Interviewer: What is the target?

Designer: A FeoA family protein from Eggerthellaceae, paired here with a 66-residue minibinder. All the structures and binding outcomes we discuss are computed, not measured.

Interviewer: The target sequence is: MSNAMVMEGVRSQACAGPSCQPMPLTFLKSGDTAQVTRVRGKGEVHHHLENLGFVAGASVSVVSEQAGNFIVAIKGAQVALDRSVASKIIVA

The starting binder is: SEEEELIAAIILLVRTEGPPEENAREIRRLLRRLSRRNRRRALRRAEQFGGIFRRYRPVFEEAVNE

Modelled complex:
């Protein structure tokens, strides 16, 4: 009875909020967690980001942000990214 | 440009935790793809990171002086 009345129905439906739309990592705040959807670009930065673990489905957390420098956690390690590099990482 | 992308990748490597010998090898590889002018630009940018740059200073100085 109570489980049917207090549904967690949003689990089975498409999200309509901002967290369901792909956005650059730079839109996240300290403490936020999201999943990587893709990494933009075709160059060496793209290659190294994928080597660090920034691949589709990976969980990423913003540890801190200071003056456009992002400390993010990926695969249990921390990486420091400037805003330009962080903006290449698309999350949802 | 390709050289701007290479400089960005070098800076990312300097700022990445990881095995220093592997990171140094990749930094050296990317630096060798740059013109001498852009190797100096990469060095100047990397110097801004102080202590974390210091471990890679010999790699940069080698490339600039080739």
């Amino acid at each position: 009875m109570s489980n049917a009345m207090v549904m967690e129905g949003v689990r089975s439906q498409a999200c309509a909020g901002p967290s369901c739309q792909p956005m650059p990592l730079t839109f996240l705040k300290s403490g936020d967690t999201a999943q990587v959807t893709r990494v933009r670009g075709k160059g060496e930065v793209h290659h190294h980001l994928e080597n660090l673990g920034f691949v589709a489905g990976a969980s990423v957390s913003v540890v801190s942000e200071q003056a456009g420098n992002f400390i993010v956690a990926i695969k249990g390690a921390q990486v420091a990214l400037d805003r330009s590099v962080a903006s290449k990482i698309i999350v949802a | 440009s390709e050289e701007e992308e290479l400089i960005a990748a070098i800076i990312l490597l300097v700022r990445t935790e990881g095995p220093p010998e592997e990171n140094a090898r990749e930094i050296r590889r990317l630096l060798r793809r740059l013109s001498r002018r852009n190797r100096r630009r990469a060095l100047r940018r990397a110097e801004q990171f102080g202590g974390i740059f210091r471990r890679y200073r010999p790699v940069f100085e080698e490339a600039v002086n080739e």

Where is the site?

Designer: It spans the target's helical residues E44, V45, H48, L49, L52, S84, V85 and K88, strand residues N69 and A77 through D82, and loop residue G43. The starting binder has no reliable placement on the target. It is our first baseline, the best design so far, against which each step is judged.

Interviewer: What happens with E5D, A9E and I52L in the binder?

Designer: Predicted binding is weaker. The first two mutations shorten one acidic side chain and add another in helix 1, while I52L reshapes a hydrophobic residue in helix 4. Neither design docks convincingly, so contacts cannot explain the loss.

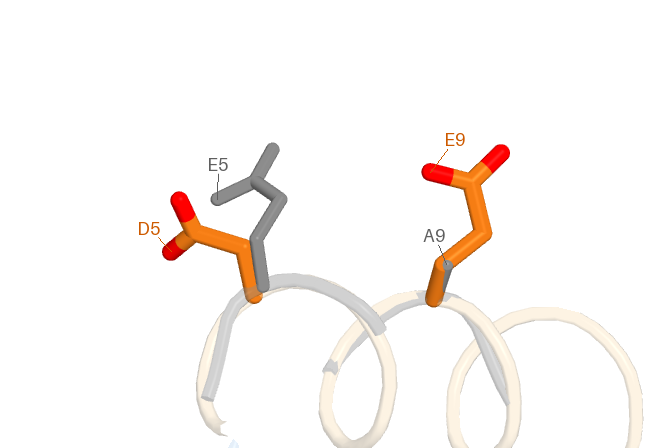
E5D and A9E are shown with the old binder laid onto the new pose, old side chains gray and new ones orange; target residues, otherwise blue, are too distant to appear. Here and below, any dashes link polar atoms that lie close in one sampled model; a bond that most other predictions lack is treated as absent in the text.

Interviewer: How about A8D with E26Q?

Designer: The pair is expected to reduce affinity. Helix 1 gains a negative charge and helix 2 loses one, but the binder's placement stays uncertain.

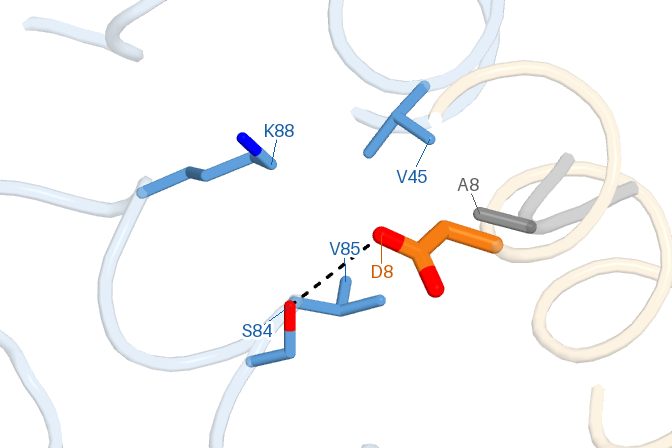
A8D is shown with target V45, S84, V85 and K88.

Interviewer: And L6Y, A9L and L12F?

Designer: Predicted affinity is lower. All three enlarge side chains in helix 1. Extra hydrophobic bulk generally needs a matching hollow to fill, and no dependable fit emerges here.

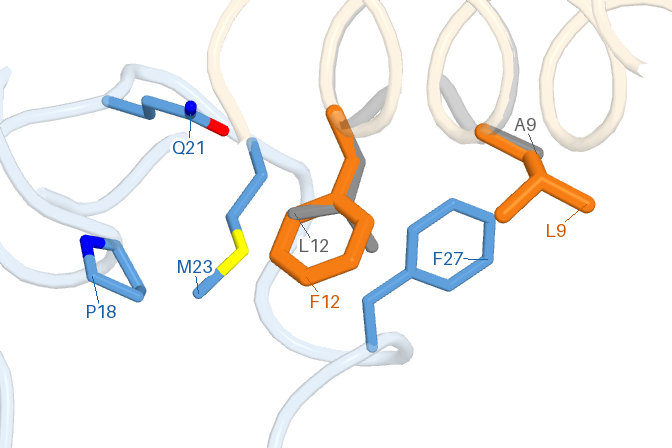
L12F and A9L appear with target P18, Q21, M23 and F27, the old binder laid onto the new pose.

Interviewer: What if L12F comes with A8L and P58D?

Designer: That is also predicted to diminish binding. Helix 1 gets bulkier and helix 4 trades a proline for an acid. With the binding geometry unresolved, no single mutation can be blamed.

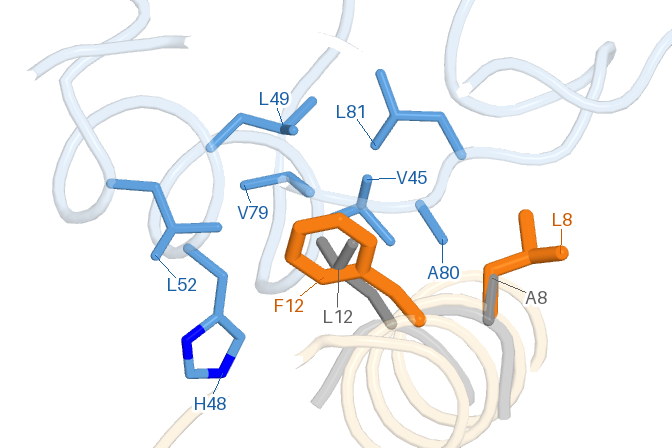
L12F and A8L are shown with target residues including V45, H48, L49 and L52.

Interviewer: What do R15G, E17Y and R29P do?

Designer: Predicted binding is about the same. Helices 1 and 2 each lose an arginine, and a loop gains an aromatic ring. Glycine and proline tend to destabilize helices, but there is no trustworthy interface to interpret. The start remains the baseline.

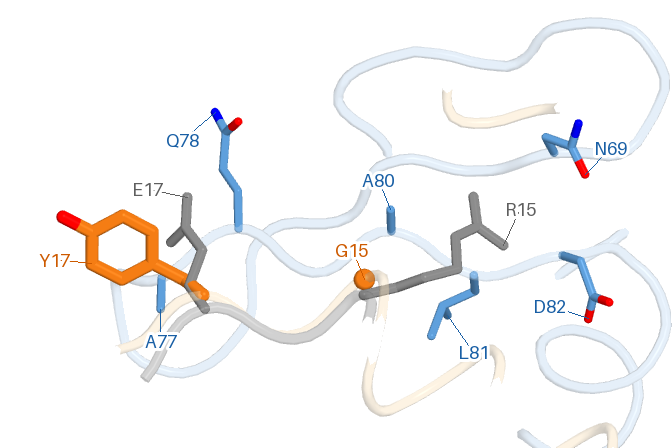
R15G and E17Y appear with target residues including N69, Q78 and A80.

Interviewer: Then E5Y, L12I and L30P?

Designer: They give weaker predicted binding. Helix 1 gains a ring and a beta-branched side chain, and proline might disrupt helix 2, though no reliable complex supports that explanation.

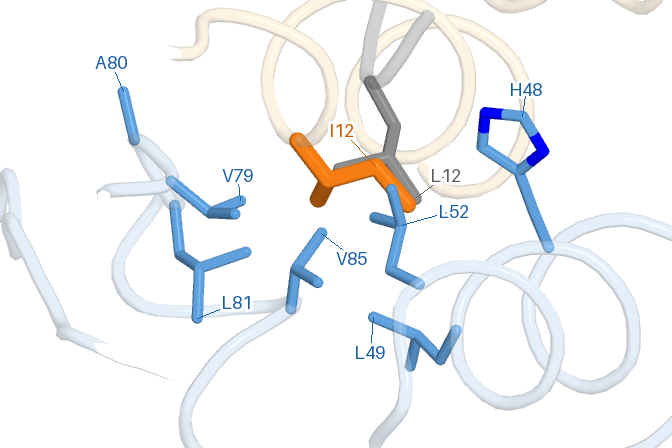
L12I is shown with target residues including H48, L49, L52 and V85.

Interviewer: How does A8Y with T16I fare?

Designer: Its predicted affinity is lower. A small helix 1 residue becomes aromatic, and a loop residue loses its hydroxyl. Where the binder sits is still unclear.

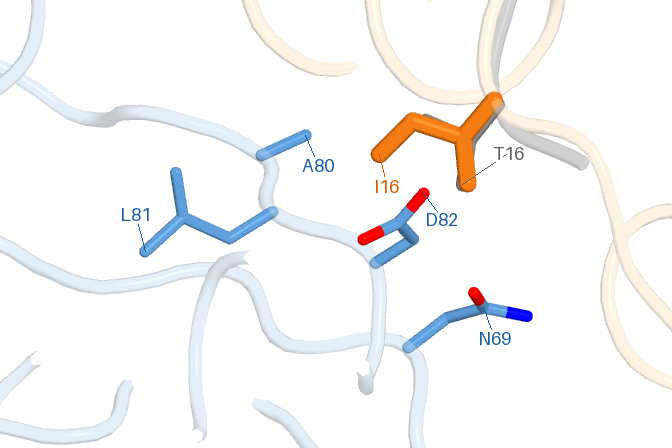
T16I appears with target N69, A80, L81 and D82, the old binder laid onto the new pose.

Interviewer: What about L12W alone?

Designer: It is expected to reduce affinity. Every replacement of this helix 1 leucine so far accompanies a loss. That may reflect a preference for its shape, but there are no credible contacts to check.

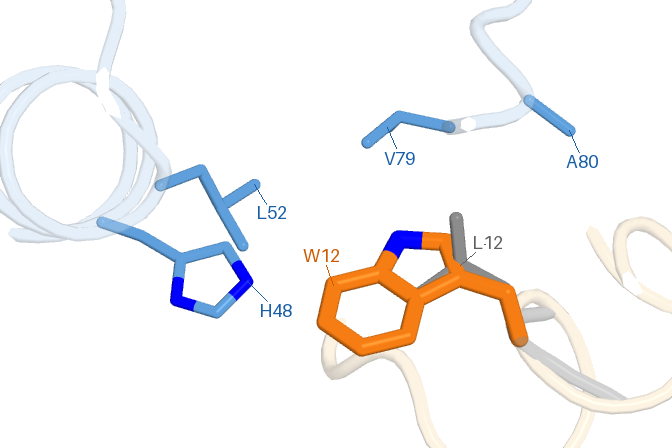
L12W appears with target H48, L52, V79 and A80, the old binder laid onto the new pose.

Interviewer: And E26Y alone?

Designer: Predicted binding is weaker. Exchanging this helix 2 acid for an aromatic ring leaves the docking unsettled and the cause unknown. The baseline is still the start.

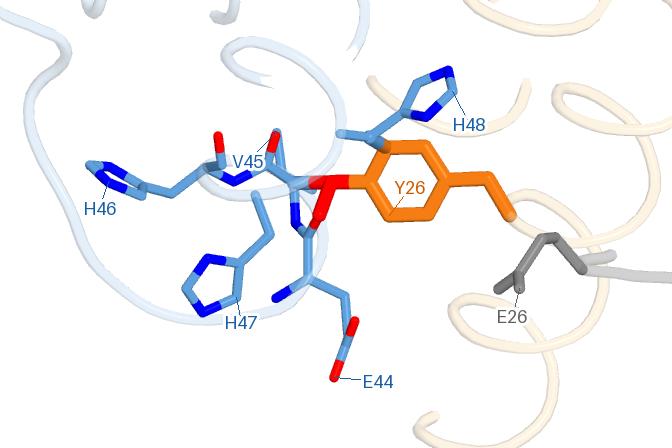
E26Y is shown with target E44 through H48.

Interviewer: What does E5D do by itself?

Designer: Predicted binding is far stronger, and the binder now has a well-defined position. In helix 1, D5 rests against target G43 and hydrogen-bonds to the backbone of target E44 and V45. Aspartate is one methylene shorter than glutamate and often caps the exposed backbone NH groups at the start of a helix, which plausibly happens here. The first step includes E5D too, so A9E, I52L or both apparently cancel its benefit. E5D is carried into the new baseline.

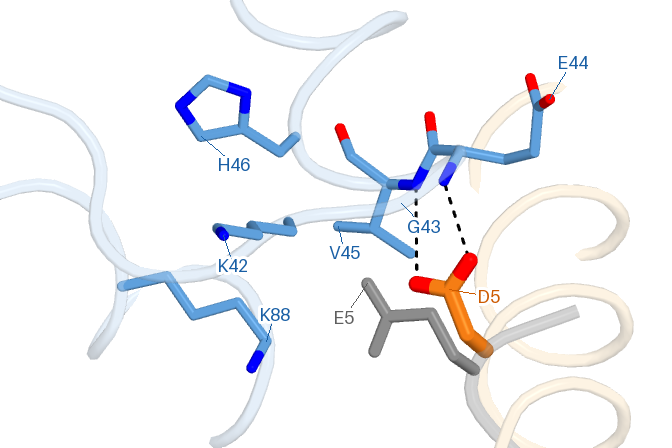
E5D is shown with target K42 through H46 and K88.

Interviewer: From there, what about A8S, A9V and R15G?

Designer: Predicted affinity is much lower. In helix 1, A8 grazes target V45, whereas S8 hydrogen-bonds to target S84. V9 keeps alanine's contacts with target E44 and V45. R15 hydrogen-bonds to target N69 and pairs backbones with target A80, while G15 only brushes the A80 strand. The binder shifts, and although its L12 gains contact with target L52, D5 loses its packing and hydrogen bonds. Valine's bulk may push that anchor away, but this step does not isolate it.

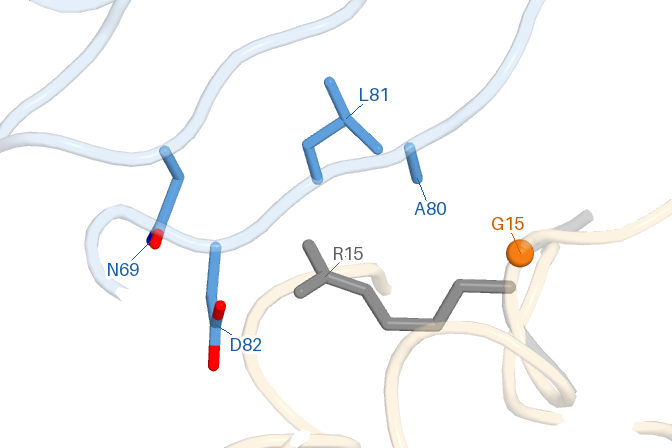
R15G is shown with target N69, A80, L81 and D82.

Interviewer: What comes of L12K and E17I?

Designer: They are predicted to diminish binding greatly. In the baseline, helix 1's L12 nestles against target H48, L49 and V85, and the loop's E17 lies against target Q78, hydrogen-bonding to its backbone. The variant has no reliable placement. Lysine would bring a charge into a largely hydrophobic patch, and isoleucine cannot make side-chain hydrogen bonds, so either could contribute.

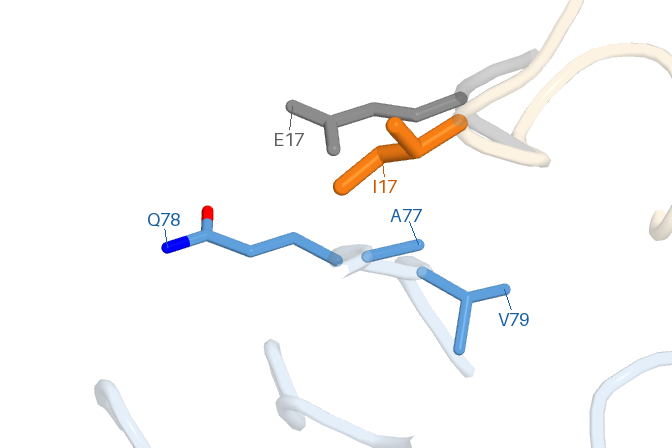
E17I appears with target A77, Q78 and V79, the variant laid onto the earlier pose.

Interviewer: And D5T with L6E?

Designer: Predicted binding is far weaker, and the docking becomes uncertain again. Both mutations affect helix 1, where D5 grips the target's backbone and L6 leans on target E44. Threonine may not reproduce aspartate's geometry, and E6 would probably repel E44. The E5D design stays the baseline.

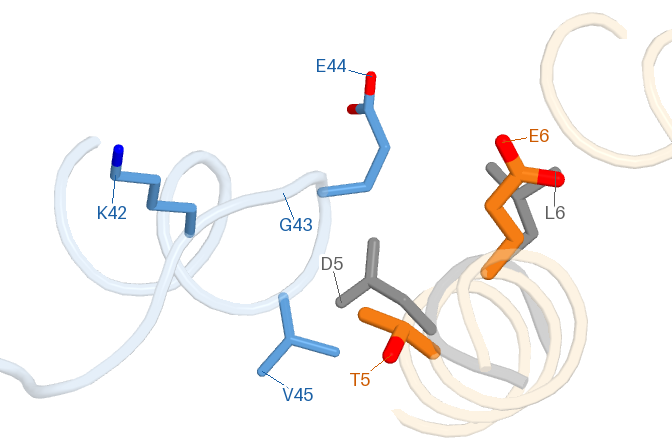
D5T and L6E appear with target K42 through V45, the variant laid onto the earlier pose.

Interviewer: What about A8S and R15G with Q48R?

Designer: This combination is expected to enhance affinity. S8 sits more fully against target V45 than alanine does. G15 gives up the bond to target N69 but keeps the backbone bond to A80, which needs no side chain. In helix 3, R48 grazes target A67 and N69, where Q48 has no lasting contact.

Binder D5 adds packing against target E44, and binder I11 against target D82 and V85. Meanwhile, binder L13 and T16 lose contacts with target H48, and E17 loses a hydrogen bond to target Q78. Snugger packing of helix 1 may outweigh those losses. All three mutations are carried forward. The comparison casts suspicion on the earlier A9V, although Q48R also differs between those steps.

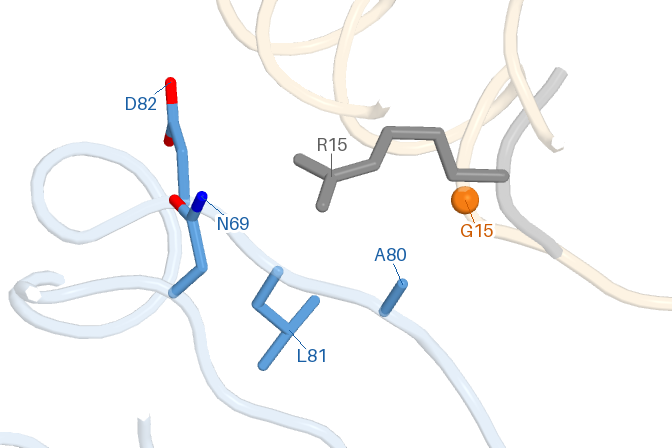
R15G appears beside target N69, A80, L81 and D82.

Interviewer: How do E17T and E66Q fare?

Designer: They are predicted to boost binding, and both join the baseline. Each removes a negative charge from a loop. E17 rests against target Q78, while T17 only skims target A77 and Q78, and position 66 makes no persistent contact either way. The contacts do not explain the gain.

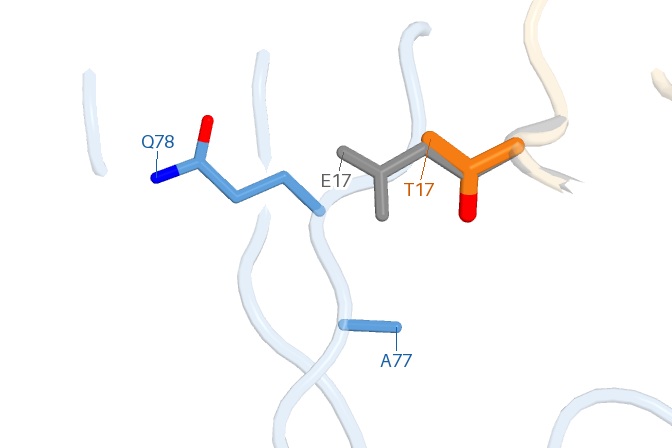
E17T is shown with target A77 and Q78.

Interviewer: And R29A with R48P?

Designer: Predicted affinity is far lower. In helix 2, R29 forms a salt bridge with target E44, which alanine cannot replace. Binder position 48 still brushes target N69, but proline may distort helix 3, and binder T16 loses its packing against target L52. The missing salt bridge is a plausible cause, though not an isolated one. The earlier step containing R29P changes little, perhaps because that baseline has no settled interface to lose.

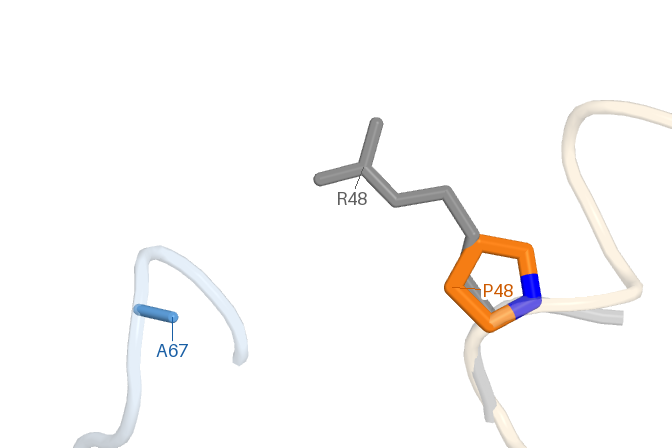
R48P is shown with target A67.

Interviewer: Which design is best overall?

Designer: The one carrying E5D, A8S, R15G, E17T, Q48R and E66Q. Its predicted binding is far stronger than the start's, and its interface is modelled with confidence.

Its sequence is: SEEEDLISAIILLVGTTGPPEENAREIRRLLRRLSRRNRRRALRRAERFGGIFRRYRPVFEEAVNQ

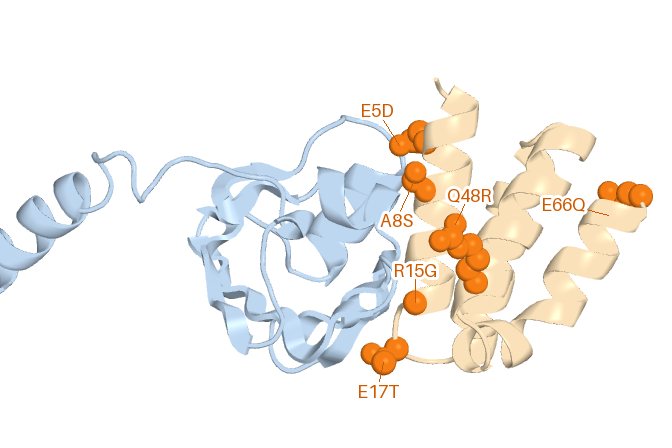
The whole final complex shows the target in pale blue and the binder in pale orange, with side chains that differ from the start as orange spheres.

Interviewer: What does this target want from a binder?

Designer: Most clearly, the predictions favor aspartate at binder position 5, bonding to the backbone of target E44 and V45. Along helix 1, they favor small residues at 8 and 9 beside target V45, leucine at 12 against target H48, L49, L52 and V85, and hydrophobic support from L6 and I11. Glycine suffices at 15 for the backbone bond to target A80, and T16 covers target L52.

Around that helix, the favored design meets the target's acids with arginines: binder R29 and R33 pair with E44, and binder R45 with D82. Binder E26 hydrogen-bonds to target H48 despite lying near E44, L30 leans on target E44, and F49 rests against target N69, L81 and D82.

The predictions argue against acids at 6 or 9, bulk at 8 or 9, a charge or aromatic ring at 12, and losing R29 while putting proline into helix 3. Most of those cautions come from combined mutations, so they are less certain than the case for D5.